A proline sat in a loop of the target, a DUF5753 domain-containing protein from Streptomyces, with arginines close by on either side. A 94-residue minibinder surrounded that proline with side chains from its first two helices and reached across the neighboring strands and loops.

Target sequence, possibly a single domain of the protein: MYAKTKVFRIWHPTLIWGTLQTADYAAEVFQQGVSYYEIPNDIDAAVAKRLERQQYLYQGERIFNVLLGEQALYTNFGGPEVMKGQLDRLLAVMRLPRLSLGIVPKSAPTLIWPGNAFSMFDSRLVLVETYSAEFSVSQPREIELYTKAFALLKQSAVYGTAVRELISTAIQHYDQIPND

Starting binder: SVAILDGKGLTDDELQELLENLFHFLRQRLVDNVDDDEMHDIYKKALRRYEKFMASGPDDKETRDEVREELRELLKEFREKRGDEFDAFVEMVQ

Folding the sequences together gives this model.
């Protein structure tokens, strides 16, 4: 899937997109999945595989258009130290040429209600994960709805310095939370 | 008008800023037109120049001068192939 795709469009309202995750954040996400679905714990391998995808931020010709909801900066995976490390990672990568990182502020006026998370692969495929299933959207009329949704969500997003300020505010929030 | 097409005296900071603005512009246009192979080709060429610049040190004037000339030629190509998008880019950076 990654190999054939030139342009990614990613909407994640409440969690950090997988390719942007630190090892510790990803491990907590996978641990929750292992516990919830009661599956064999292979977290070290799963984290390693997720981190391998990060190479595409630094090489190749792909473009990653990522929109996060502001809530994604606060959804607490693994506690304050894990979250601050993850937020520092966003600051480190937000200026990479292959990445466009936008954040929809919690009080931003909306043109479309923020719905489910989705990942668009060019104009040919949209993936949506739910608790019970992952579905693939490949019919052109349905993909067009996701194209429109991404465009409208993008109009509510901020970029650049405003993103840095939102991330810094979230880091300050976690600085004020007692460890352990 | 874009001064880089007429002149040469960009500082390293100005060169980096121009590259960053070009990437921001190209990414925004490609999100709206994901099948635009010509704009994607311009993006690829800009990406190579940025990576060459970032791999060089501030004391590597030869490489940085090469990037300046290569970016100038890329901006000419951008203007020739996609004049309307080029004009929009110029408006954005002014």
């Amino acid at each position: 899937m990654y190999a054939k795709t030139k342009v990614f469009r990613i909407w994640h309202p409440t969690l950090i997109w997988g390719t942007l995750q630190t090892a510790d954040y990803a491990a907590e996400v996978f641990q929750q999945g292992v516990s919830y679905y009661e599956i064999p714990n292979d977290i070290d391998a799963a984290v390693a595989k997720r981190l391998e995808r990060q190479q595409y931020l630094y090489q190749g010709e792909r473009i990653f258009n990522v929109l996060l909801g502001e809530q994604a900066l606060y959804t607490n995976f693994g506690g304050p130290e894990v979250m601050k490390g993850q937020l520092d990672r966003l600051l480190a990568v937000m200026r990479l040429p292959r990445l466009s990182l936008g954040i929809v502020p919690k009080s931003a006026p909306t043109l479309i209600w923020p719905g489910n998370a989705f990942s668009m692969f060019d104009s040919r495929l949209v993936l949506v994960e739910t608790y019970s299933a992952e579905f693939s959207v490949s019919q052109p009329r349905e993909i067009e709805l996701y194209t429109k949704a991404f465009a409208l969500l993008k109009q509510s997003a901020v970029y650049g310095t405003a993103v840095r300020e939102l991330i810094s505010t979230a880091i300050q929030h976690y600085d004020q939370i007692p460890n352990d | 008008s874009v001064a880089i097409l007429d002149g040469k005296g960009l500082t390293d900071d100005e060169l980096q800023e121009l590259l960053e603005n070009l990437f921001h512009f190209l990414r925004q246009r490609l999100v709206d037109n994901v099948d635009d192979d010509e704009m994607h080709d311009i993006y690829k060429k800009a990406l190579r120049r940025y990576e060459k610049f970032m791999a060089s040190g501030p004391d590597d004037k030869e490489t940085r001068d090469e990037v300046r000339e290569e970016l100038r030629e890329l901006l000419k190509e951008f203007r020739e192939k996609r004049g309307d998008e080029f004009d929009a880019f110029v408006e954005m950076v002014q």

Each design below was compared with its parent, the best design up to that point. All structures and binding effects were computed, and confirming them would take experiments.

## Design 1: E51->Q

With the starting binder as the baseline, E51->Q lowered predicted affinity. E51, on the binder's second helix, had formed a salt bridge with target R98. Glutamine is similar in size but uncharged, so losing that attraction was the likely cost, although the mutant could not be placed reliably on the target.

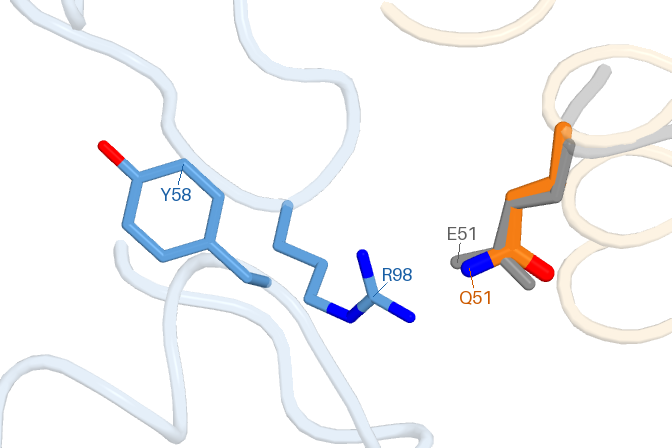
E51->Q beside target Y58 and R98, with the old side chain in gray, the new one in orange and target residues in blue. Each close-up shows one of several predicted models, with close polar atoms joined by dashes; the description keeps to bonds found in a majority of the models.

## Design 2: L47->Y

L47->Y was predicted to impair binding severely. This second-helix leucine had rested against target P97 and R98. The model gave no dependable arrangement for the mutant, but tyrosine may have been too large or too polar for the spot.

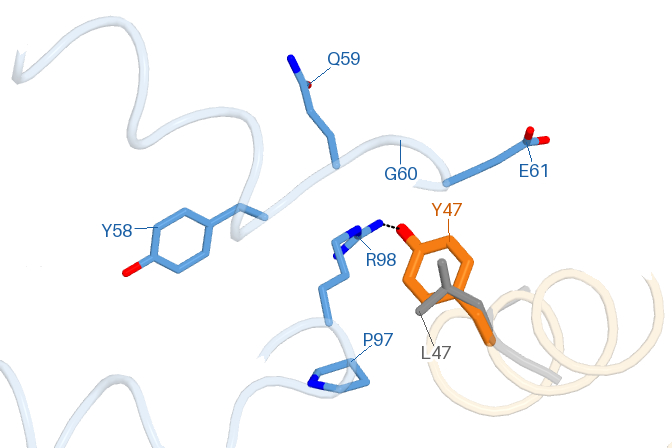
L47->Y with target Y58, E61, P97 and R98.

## Design 3: K44->E

The computed binding verdict on K44->E was roughly no change. On the second helix, K44 had lain against target E61 and formed a salt bridge with it. Glutamate still lay there, despite bringing like charges together, which suggested that the bridge contributed little.

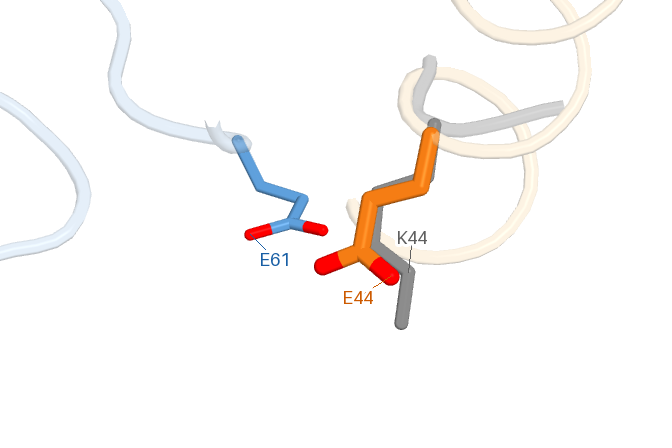
K44->E next to target E61.

## Design 4: K44->D

When K44->D was modeled, the complex was destabilized, and its geometry was uncertain. Since glutamate had been tolerated, negative charge alone was an unlikely explanation. Aspartate is shorter, and perhaps could not lean on target E61 as the longer side chains had.

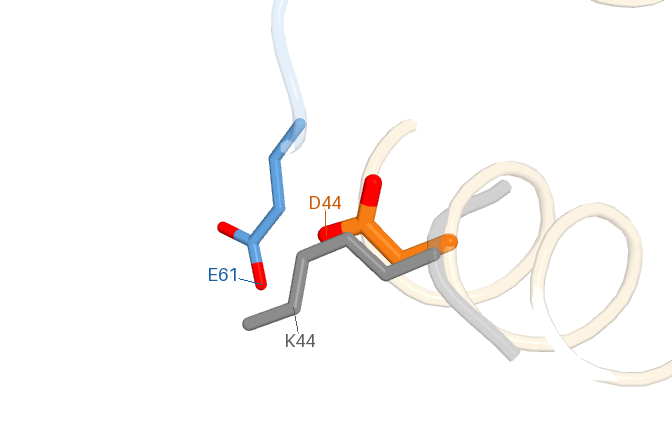
K44->D next to target E61.

## Design 5: H40->Y

Relative to the parent, H40->Y raised predicted affinity. Like histidine, tyrosine at this second-helix position lay against target K6 and E61 and hydrogen-bonded to the E61 backbone. Its larger ring also reached target I63, a hydrophobic contact that plausibly explained the gain, even as binder K44 lost its salt bridge. This design became the parent.

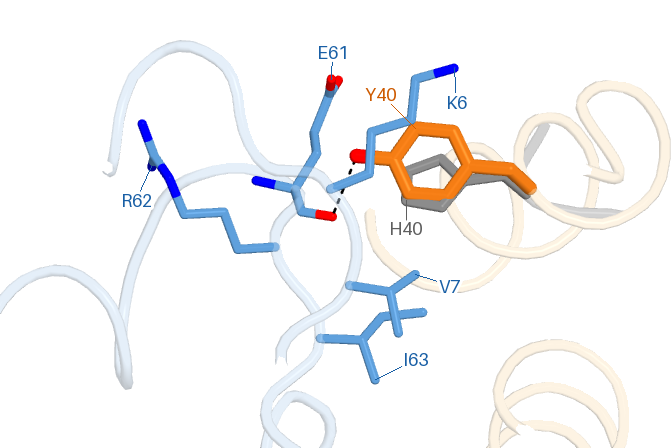
H40->Y among target K6, V7, E61, R62 and I63.

## Design 6: E51->Y

E51->Y probably impaired binding, going by the prediction. Tyrosine settled against target P97 and R98 and hydrogen-bonded to R98, but gave up the salt bridge. With both neutral replacements faring worse, the negative charge seemed to matter more than added packing.

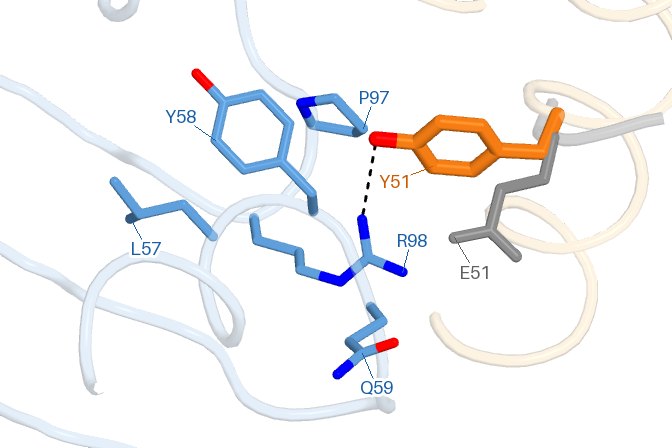
E51->Y with target Y58, P97 and R98.

## Design 7: R27->V

For R27->V, the verdict was that predicted binding held about steady. From the binder's first helix, R27 had stretched across target I63, L99 and S100 and hydrogen-bonded to the backbone of P97. Valine kept only the I63 contact, so that hydrophobic packing may have been enough. The parent kept its arginine.

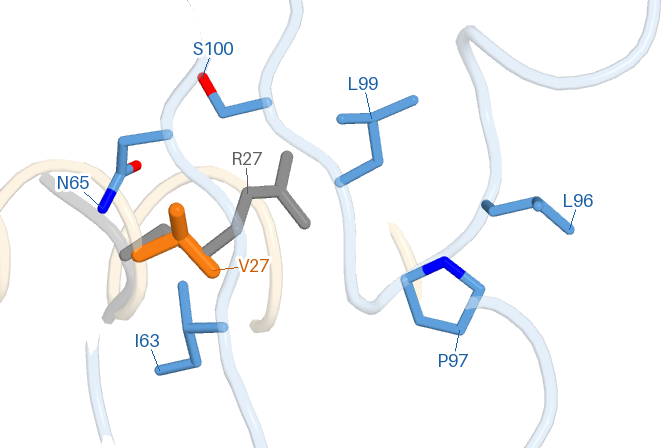
R27->V with target I63, P97, L99 and S100.

## Design 8: R27->A

Modeling R27->A destabilized the complex. Alanine lost the backbone hydrogen bond and only grazed target I63, N65 and S100, while binder Q28 gained a contact with target Y159. Set beside valine, this suggested that position 27 needed enough side chain to press against I63.

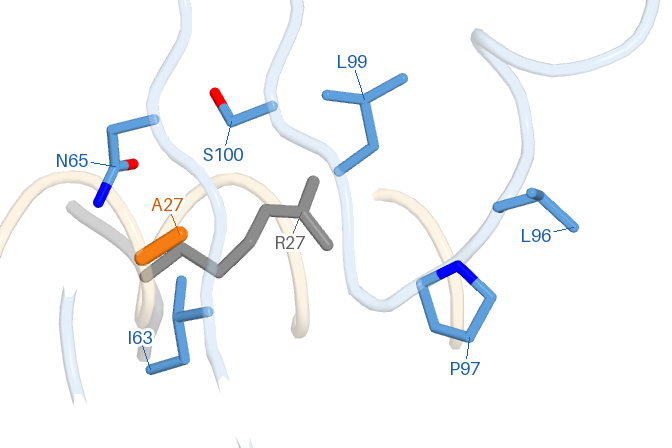
R27->A with target I63, N65, P97 and S100.

## Design 9: F23->S

F23->S kept predicted affinity near the parent's level and was not carried forward. The first-helix phenylalanine had leaned on target P97, which serine scarcely reached. Binder R27 picked up packing against target P97 and R98 and a hydrogen bond to S100, possibly making up for the missing ring.

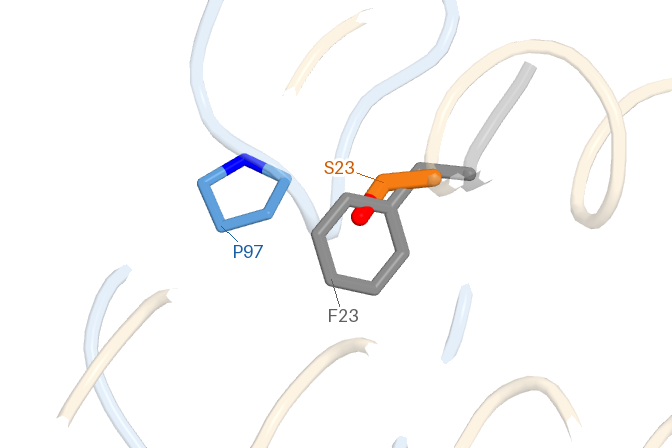
F23->S beside target P97.

## Design 10: L30->V and Y40->W

Together, L30->V and Y40->W were predicted to impair binding. In the parent, first-helix L30 had just brushed target V7 and I63, while Y40 had nestled among target K6, E61 and I63. Tryptophan may have been too bulky, but with paired mutations and no trustworthy structure, neither could be singled out.

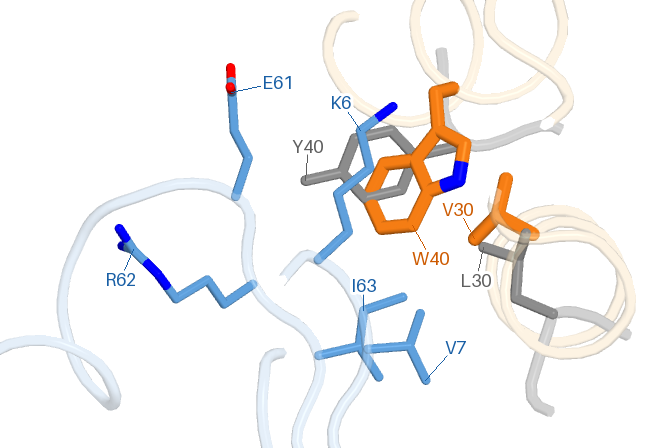
L30->V and Y40->W with target K6, V7, E61 and I63.

## Design 11: Y40->E

The computed verdict on Y40->E was much worse binding. The mutant's placement was unresolved, but chemistry offered a likely reason: glutamate removed the ring that had met target I63 and put a negative charge near target E61.

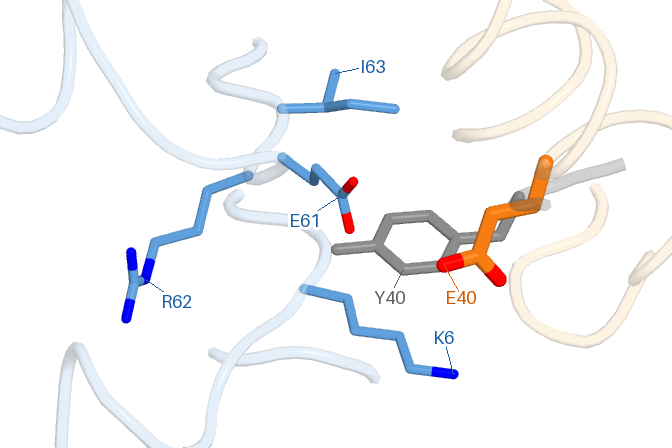
Y40->E with target K6, E61, R62 and I63.

## Design 12: L47->H

When L47->H was modeled, the complex was strongly destabilized, and no reliable binding mode emerged. Histidine, like tyrosine, substituted a flat ring with polar atoms for leucine. The surface at target P97 and R98 appeared to prefer a compact aliphatic partner.

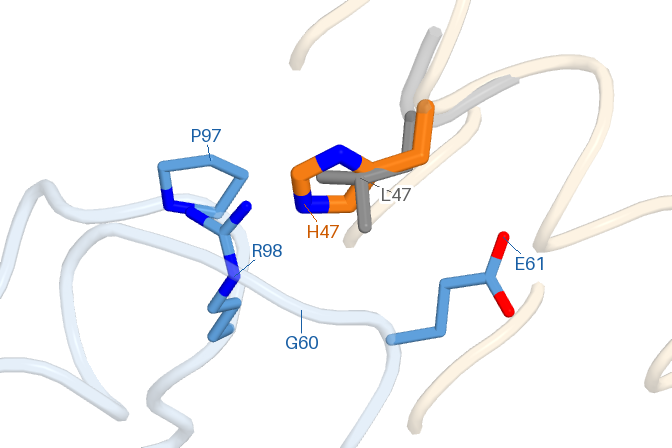
L47->H with target G60, E61, P97 and R98.

## Design 13: V31->A

Against the parent, V31->A raised predicted affinity greatly. The first-helix valine had touched target R9, N65 and F150, whereas alanine touched only N65. Elsewhere, hydrogen bonds appeared from binder R27 to the backbone of target L99 and from binder Q28 to target Y159. The smaller residue may have let the helix seat better, and alanine also favors helices more than valine does. This design, carrying Y40 and A31, became the parent.

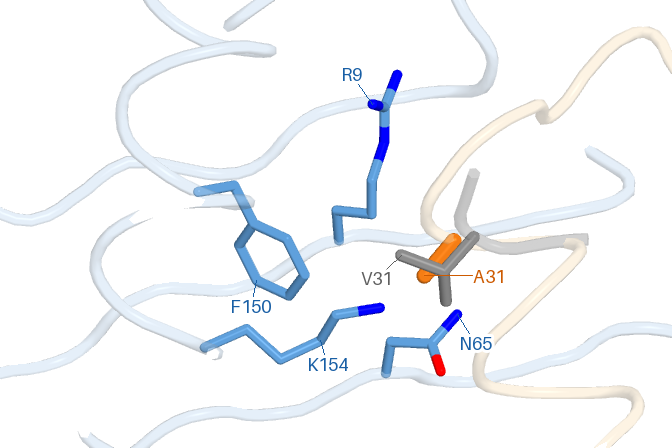
V31->A facing target R9, N65, F150 and K154.

## Design 14: A31->G and D35->T

A31->G with D35->T probably weakened binding, according to the model. Glycine traded alanine's contact with target N65 for a backbone hydrogen bond to target R9. In the binder's loop, D35 had hydrogen-bonded to target S123, but threonine found no lasting partner. Binder Q28 also lost its bond to target Y159. A more flexible helix or a looser loop could each have been responsible.

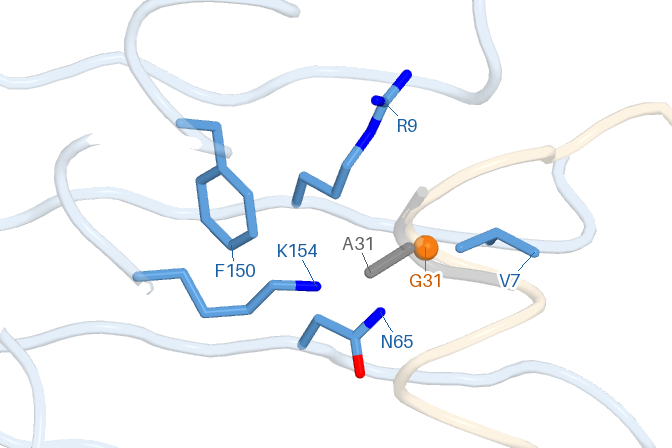
A31->G with target V7, R9, N65, F150 and K154.

## Design 15: H24->E and Y43->S

The verdict on H24->E with Y43->S was a steep drop in predicted binding. First-helix H24 had rested on target Y159, and second-helix Y43 had packed against target I63 while hydrogen-bonding to the R62 backbone. Both replacements made only glancing contact, and binder L30 lost its hold on I63. Uncovering that isoleucine was a plausible cause, though the mutations were not tested separately.

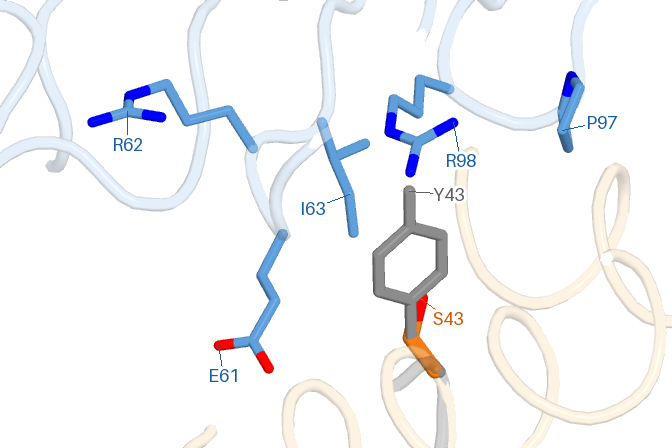
Y43->S with target E61, R62, I63, P97 and R98.

## Design 16: H24->F and R27->K

When H24->F and R27->K were modeled together, the complex was stabilized. Phenylalanine kept histidine's contact with target Y159 while offering a more hydrophobic ring. Lysine preserved arginine's packing and its hydrogen bonds to the target backbone at P97 and L99, and also bonded to the backbone of L96. Its compact charged tip may have suited that cluster of carbonyls, but either mutation could have driven the gain. Both were kept.

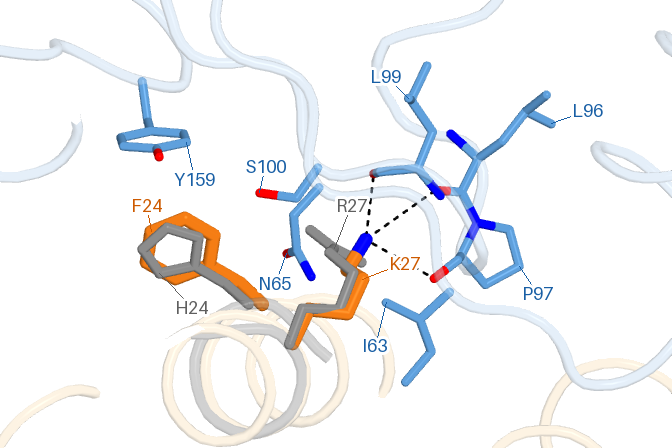
H24->F and R27->K with target I63, L96, P97, L99 and Y159.

## What the predictions favored

The best design overall was design 16, which combined H24->F, R27->K, V31->A and H40->Y. It had a confidently modeled interface and was predicted to bind far better than the starting binder.

Final binder: SVAILDGKGLTDDELQELLENLFFFLKQRLADNVDDDEMYDIYKKALRRYEKFMASGPDDKETRDEVREELRELLKEFREKRGDEFDAFVEMVQ

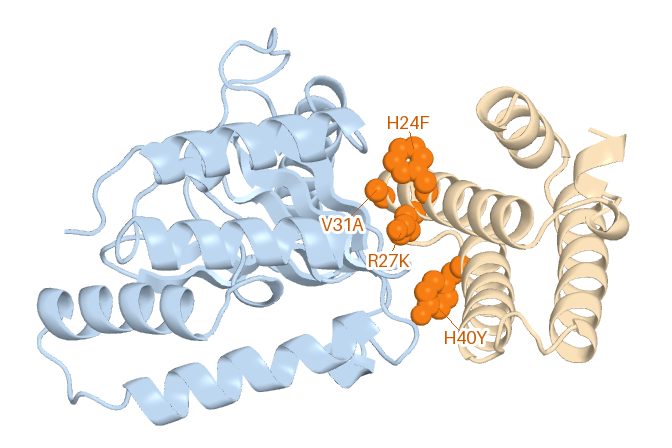
The whole final complex, with the target in pale blue, the binder in pale orange and side chains that differ from the start as orange spheres.

The predictions favored a binder that covered target I63 and P97 with well-fitted side chains. On the binder's second helix, that meant tyrosine at 40, leucine at 47 and probably tyrosine at 43, with glutamate at 51 to pair with target R98. On the first helix, it meant a small alanine at 31 and a residue at 27 large enough to reach target I63. Lysine there did best, in combination with phenylalanine at 24 against target Y159. Binder positions 23 and 44 were more forgiving, accepting serine and glutamate respectively.

The clearest things to avoid were polar rings at 47 and glutamate at 40, followed by a neutral residue at 51, aspartate at 44 and alanine at 27. Tryptophan at 40, glycine at 31 and serine at 43 also looked risky, although each appeared only alongside another mutation.